Scientist: The target is flagellar assembly factor FliW from Clostridium botulinum: MKLNTKYHGCIEYEEKDVIYFQKGIPGFEELNKFIIFPVEDNEVFLVFHSIENEDIGIIVTSPFNIENNYEIQLEEEQITNLKLQDEKDALVLNTVTLDSDIDKITVNLRAPIIINIKEKIGEQIIINSDKYKVKHSLFKEEA

The starting minibinder is: HILLRKGGNPALNVPDDEEERAMDLPLNLLRLVIRFSYEQGFPIDVESYIKDAMRRLGMSREEAIALIEKLVREYLASQ

Here is the predicted structure of the unmutated complex.
Amino acid sequence: MKLNTKYHGCIEYEEKDVIYFQKGIPGFEELNKFIIFPVEDNEVFLVFHSIENEDIGIIVTSPFNIENNYEIQLEEEQITNLKLQDEKDALVLNTVTLDSDIDKITVNLRAPIIINIKEKIGEQIIINSDKYKVKHSLFKEEA
Amino acid sequence: HILLRKGGNPALNVPDDEEERAMDLPLNLLRLVIRFSYEQGFPIDVESYIKDAMRRLGMSREEAIALIEKLVREYLASQ
């Protein structure tokens, strides 16, 4: 199967690569099927891309690249909805907001995307805590 | 109950070494912002990227200039 992306070329994928989001994601509740692939020549940043809309691809990264102590306590409803049996089955990705000014680039640590890699289902959740920001700088500020 | 934290996700190649992790993020962010700027039609902010490489990769200005030139050249060659 092939996806002609706006900014990432033509991407070949298999049915097993598709991740189902029953509720979509905030802002795109009608999009239920996504794939994940690396940004070309990039070891840190990935593309979270709809296969239902060729214009909808979001840059994501592991939050553990930015905040080593990042933690998410999942609620029982979230665990049930994601069919998670073990933490090792969960992939955690956070969306990146790009800017031409590198100091203005941010990651949303408050709304992680959680994916069950065995069941191929996912959900974007909101952490109900003041600990994490929606607009988190990618680097710690100097003292 | 399930707690998600570092070390529970083998599907991502996240470096364990602090030095290795520090080098991966700044370099790959420079690659990303160069690509984004070209894709959106913004001028490449060369001086800002040189200063960022000096600050976050700990290199001299001469080394940072060479790095930014290399990254731009690599992006253009891949197009």

Colleague: All structures and effects of edits here are computed predictions, not measurements.

Scientist: Suppose the binder carries Glu39→Trp and Arg56→Phe. Does it bind more poorly?

Colleague: No, it's predicted to be about as good, so the start remains the incumbent, our best so far. Trp39 keeps target Tyr7 and adds His8. Phe56 keeps target Phe139 but trades a salt bridge with Asp103 for contact with Ile102. Gains and losses may cancel.

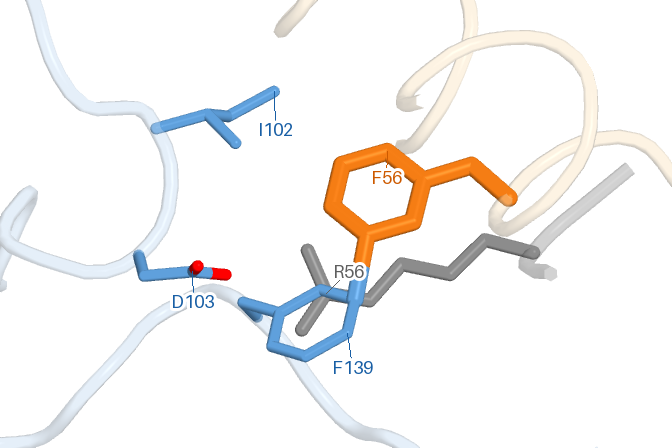
Arg56→Phe, with the old side chain gray, the new one orange, and target Ile102, Asp103 and Phe139 blue. Each close-up shows one of several predicted models, with close polar atoms joined by dashes; the text follows the consensus of the predictions, so the two can differ.

Scientist: What happens to binding with Asp52→Leu?

Colleague: It's predicted to improve slightly, making this the incumbent. On the binder's second helix, Asp52 touches target Ile102 but sits near the negative Asp103. Leucine keeps Ile102 and adds target Phe139, so it probably helps by replacing repulsion with hydrophobic contact.

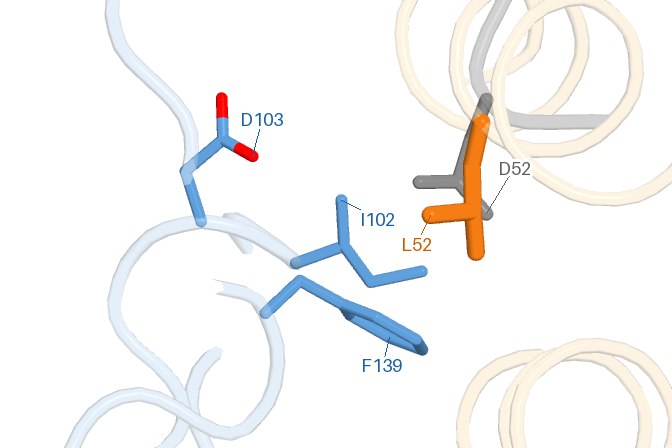
Asp52→Leu beside target Ile102, Asp103 and Phe139.

Scientist: Is the variant with Arg21→Thr and Arg55→Leu worse than the incumbent?

Colleague: Yes, it's predicted to be worse, and is dropped. Thr21 loses arginine's contact with target Asn65. Leu55 meets target Phe139, whereas Arg55 grazes Glu141 and Glu142. Removing positive charge near an acidic surface may hurt, but neither edit is isolated.

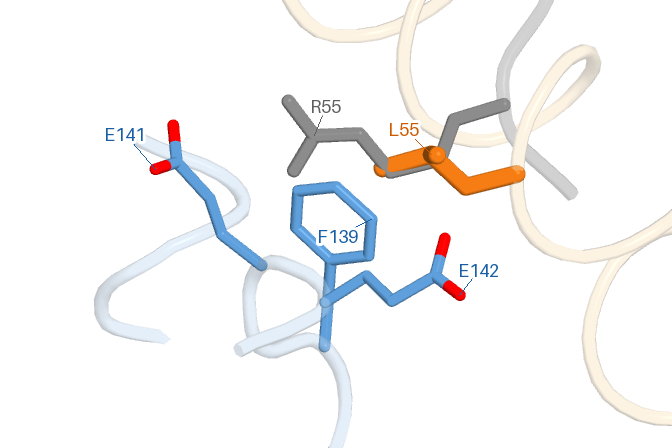
Arg55→Leu with target Phe139, Glu141 and Glu142.

Scientist: What's the likely effect of Leu3→His?

Colleague: No real change is expected, so the incumbent stays. Both side chains rest against target Glu71 and Gln73. Histidine adds a hydrogen bond to Glu71, perhaps merely replacing one with water.

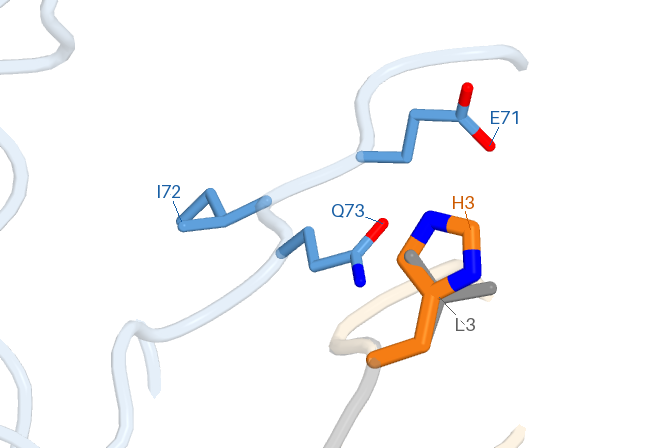
Leu3→His beside target Glu71, Ile72 and Gln73.

Scientist: Would Asn9→Trp with Leu52→Gln bind better or worse?

Colleague: Worse, by prediction, so neither is kept. Trp9 leaves target Ala90 for Ile19, Ile36 and Leu91, while binder Ile2 loses its backbone hydrogen bond with target Leu74. Gln52 gives up target Phe139 and hydrogen-bonds to Asp103. A displaced loop, lost hydrophobic contact, or both could be responsible.

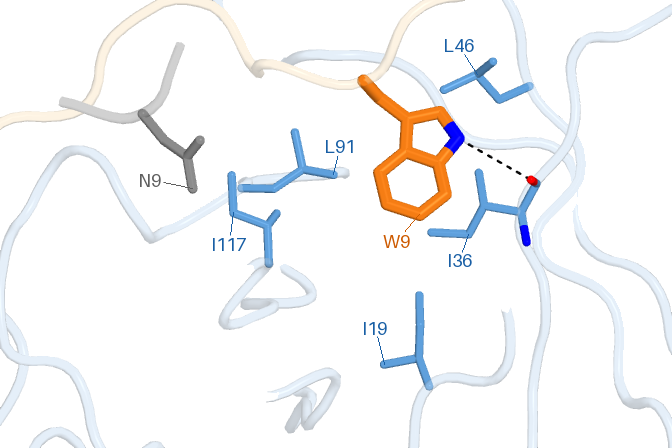
Asn9→Trp, with the old binder laid onto the new pose, among target Ile19, Ile36 and Leu91.

Scientist: Estimate whether Arg35→Asn improves, impairs or maintains binding.

Colleague: It's expected to impair binding, so arginine stays. From the binder's first helix, Arg35 forms a salt bridge with target Glu40. Short, neutral asparagine only brushes Val39 and Glu40 there, which probably explains the loss.

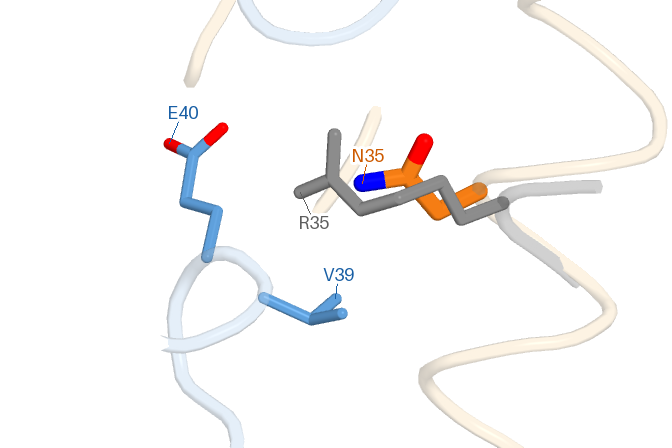
Arg35→Asn near target Val39 and Glu40.

Scientist: Suppose Leu3→Val and Asp24→Arg are present. Is the binder poorer?

Colleague: No, it's predicted to be better, and both join the incumbent. Val3 keeps leucine's contacts with target Glu71 and Gln73. Asp24 faces the like charge of target Glu43, whereas Arg24 forms a salt bridge with it, bonds to its backbone and touches Val44. Charge reversal is the plausible cause, though this trial doesn't separate the edits.

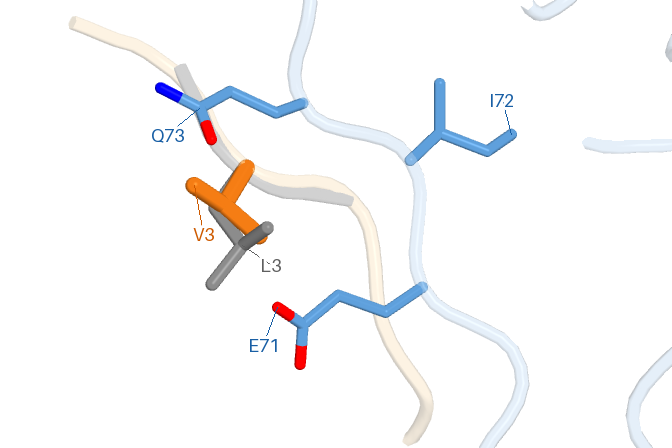
Leu3→Val beside target Glu71, Ile72 and Gln73.

Scientist: What happens with Val14→Ala and Leu52→Phe?

Colleague: Predicted binding stays level, and the incumbent stands. Ala14 loses valine's contacts with target Phe64 and Asn65. Phe52 meets target Ile102 and Phe139 just as leucine does, suggesting that either hydrophobic side chain suits this patch.

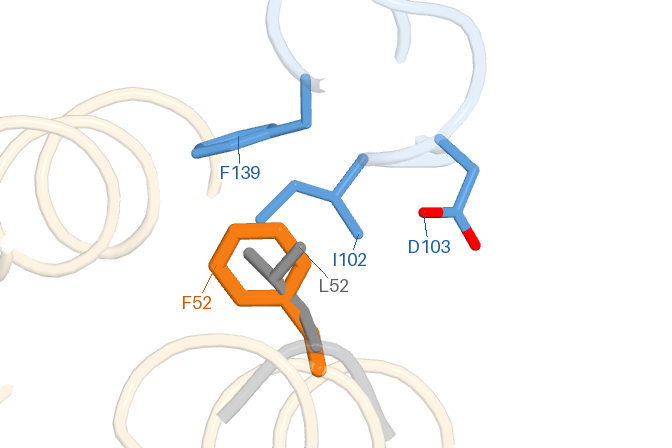
Leu52→Phe beside target Ile102, Asp103 and Phe139.

Scientist: Is Leu12→Ala with Pro26→Phe worse than the incumbent?

Colleague: No, it's predicted to be better, and both carry forward. Ala12 gives up target Leu46 and Leu91. Phe26 keeps proline's contact with target Phe139 and adds Ile102. Elsewhere, binder Arg35 gains a salt bridge with target Asp41. The aromatic ring may cover the hydrophobic patch more fully, but the gain belongs to the pair.

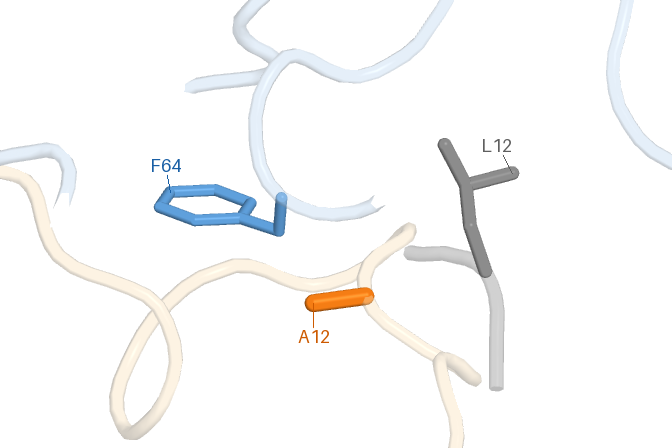
Leu12→Ala, with the old binder laid onto the new pose, near target Phe64.

Scientist: What's the likely effect of Val14→Ala alone?

Colleague: No real change in modelled binding, so valine stays. Alanine keeps target Asn65 but loses Phe64, suggesting that this loop contact contributes little.

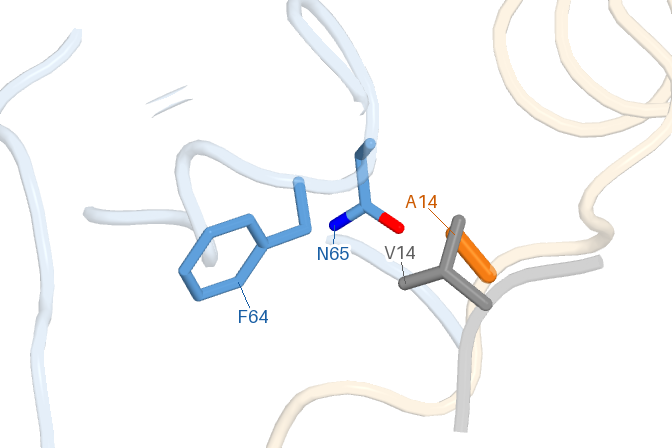
Val14→Ala beside target Phe64 and Asn65.

Scientist: Would Arg5→Thr with Arg55→Tyr bind better or worse?

Colleague: Neither; the prediction is about the same, and the incumbent remains. Its Arg5 forms a salt bridge with target Glu71, and its Arg55 now forms one with target Asp103. Thr5 only skims the target and Tyr55 has no steady contact, so those bridges appear dispensable.

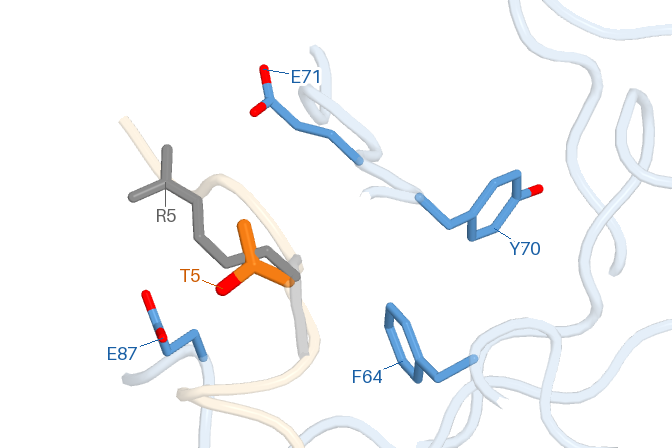
Arg5→Thr with target Phe64, Tyr70, Glu71 and Glu87.

Scientist: Estimate whether Arg5→Leu with Ala22→Leu improves, impairs or maintains binding.

Colleague: It's expected to maintain binding, and neither is kept. Leu5 lies against target Glu71 without the salt bridge. Leu22 reaches target Phe139, which alanine scarcely meets, yet the pair brings no evident benefit.

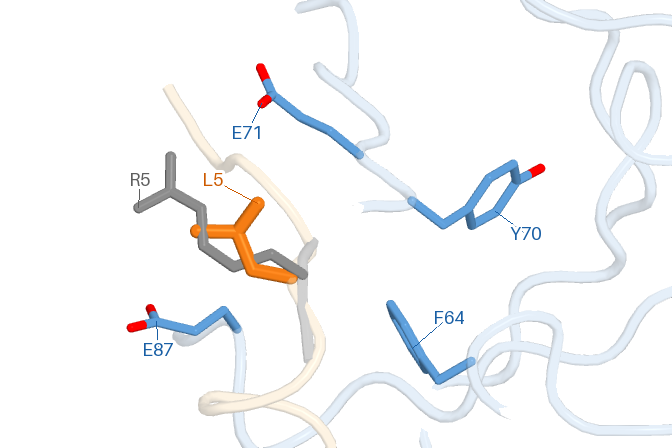
Arg5→Leu with target Phe64, Tyr70, Glu71 and Glu87.

Scientist: Suppose it carries Pro10→Lys and Asp17→Asn. Is it poorer?

Colleague: No, it's modelled as about equally good, so the incumbent holds. Pro10 touches target Lys88, Ala90 and Ile117. Lys10 touches target Phe64 and Ala90 and bonds to the backbone of Glu87, possibly an even exchange. Binder residue 17 has no steady contact either way.

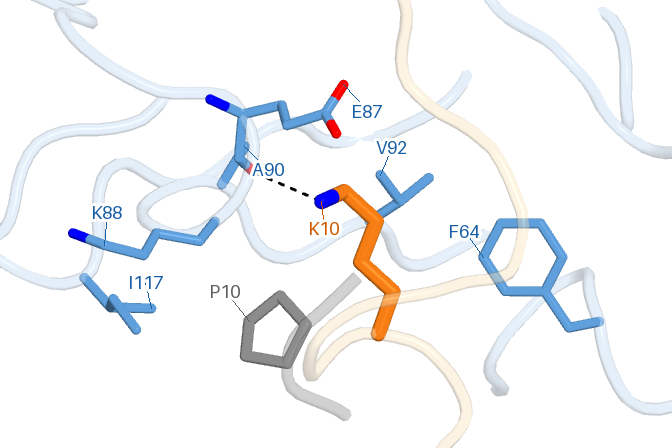
Pro10→Lys among target Phe64, Glu87, Lys88, Ala90 and Ile117.

Scientist: What happens with Ala22→Ser and Ile44→Met?

Colleague: Computed binding stays level, and neither is adopted. Before and after, binder residues 22 and 44 only graze target Phe139 and Ser100 respectively, so there is probably little to gain or lose.

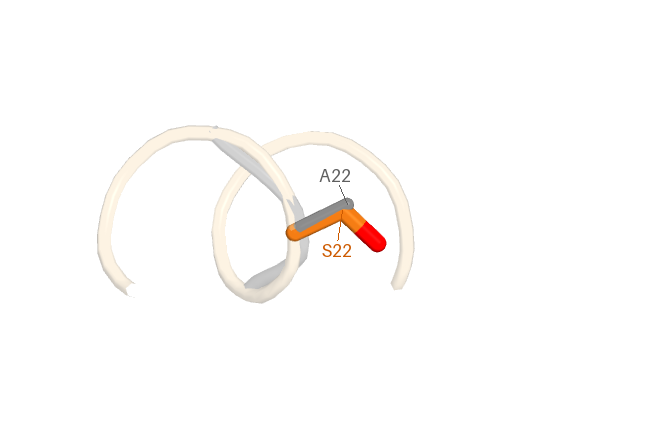
Ala22→Ser, with no target residue close enough to draw.

Scientist: Is Leu25→Phe with Phe26→Ile worse than the incumbent?

Colleague: Yes, it's predicted to be far worse, and both are dropped. Leu25 nestles against target Phe45, Leu138 and Phe139. Phe25 loses target Phe139 and spreads onto Val44, Asn65 and Ile66. Ile26 keeps target Phe139 but loses Ile102, and binder Arg24 loses a hydrogen bond to target Asn65. Extra bulk at 25 may shift the helix, or isoleucine may cover too little; this trial can't distinguish them.

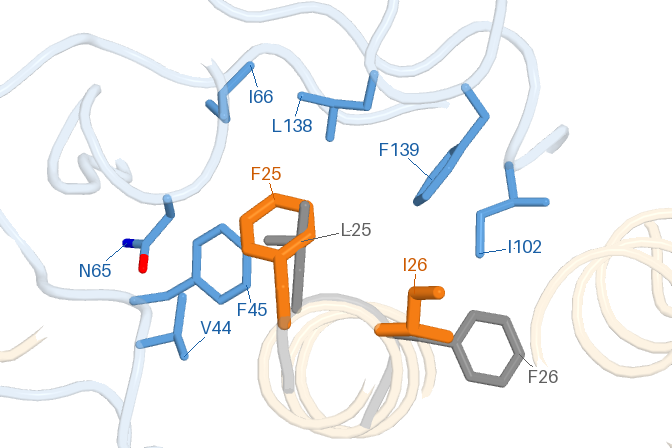
Leu25→Phe and Phe26→Ile among target Val44, Phe45, Asn65, Ile66, Ile102, Leu138 and Phe139.

Scientist: Which design is best overall?

Colleague: The one carrying Leu3→Val, Leu12→Ala, Asp24→Arg, Pro26→Phe and Asp52→Leu, predicted to bind far better than the start: HIVLRKGGNPAANVPDDEEERAMRLFLNLLRLVIRFSYEQGFPIDVESYIKLAMRRLGMSREEAIALIEKLVREYLASQ

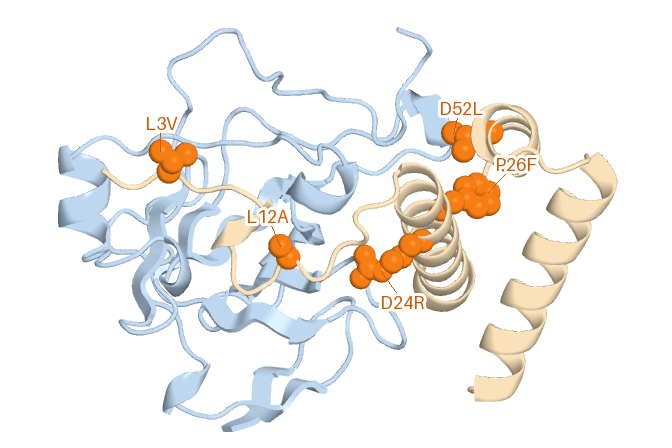
The final complex, with the target pale blue, the binder pale orange, and side chains that differ from the start as orange spheres.

Scientist: What does this target want from a binder?

Colleague: The predictions favor hydrophobic cover for target Ile102 and Phe139, here from binder Leu52 and Phe26, with Leu25 alongside. They also favor arginines at binder positions 35 and 24, facing target Glu40 and Glu43. Among these, only positions 35 and 52 are tested by single edits.

Binder Ile2 and Leu4 pair with the backbone of target Leu74 and Ile72, while binder Asn28, Leu29 and Leu32 gather around target Phe45. These look like anchors, though no trial varies them. Binder positions 3, 5, 10, 14 and 22 appear tolerant.

The predictions argue against a negative charge at binder position 52, and probably 24, and against trading Arg35 for a short, neutral residue. From paired edits only, they also disfavor Phe25 with Ile26, Trp9 with Gln52, and Thr21 with Leu55, even though each pair makes new contacts.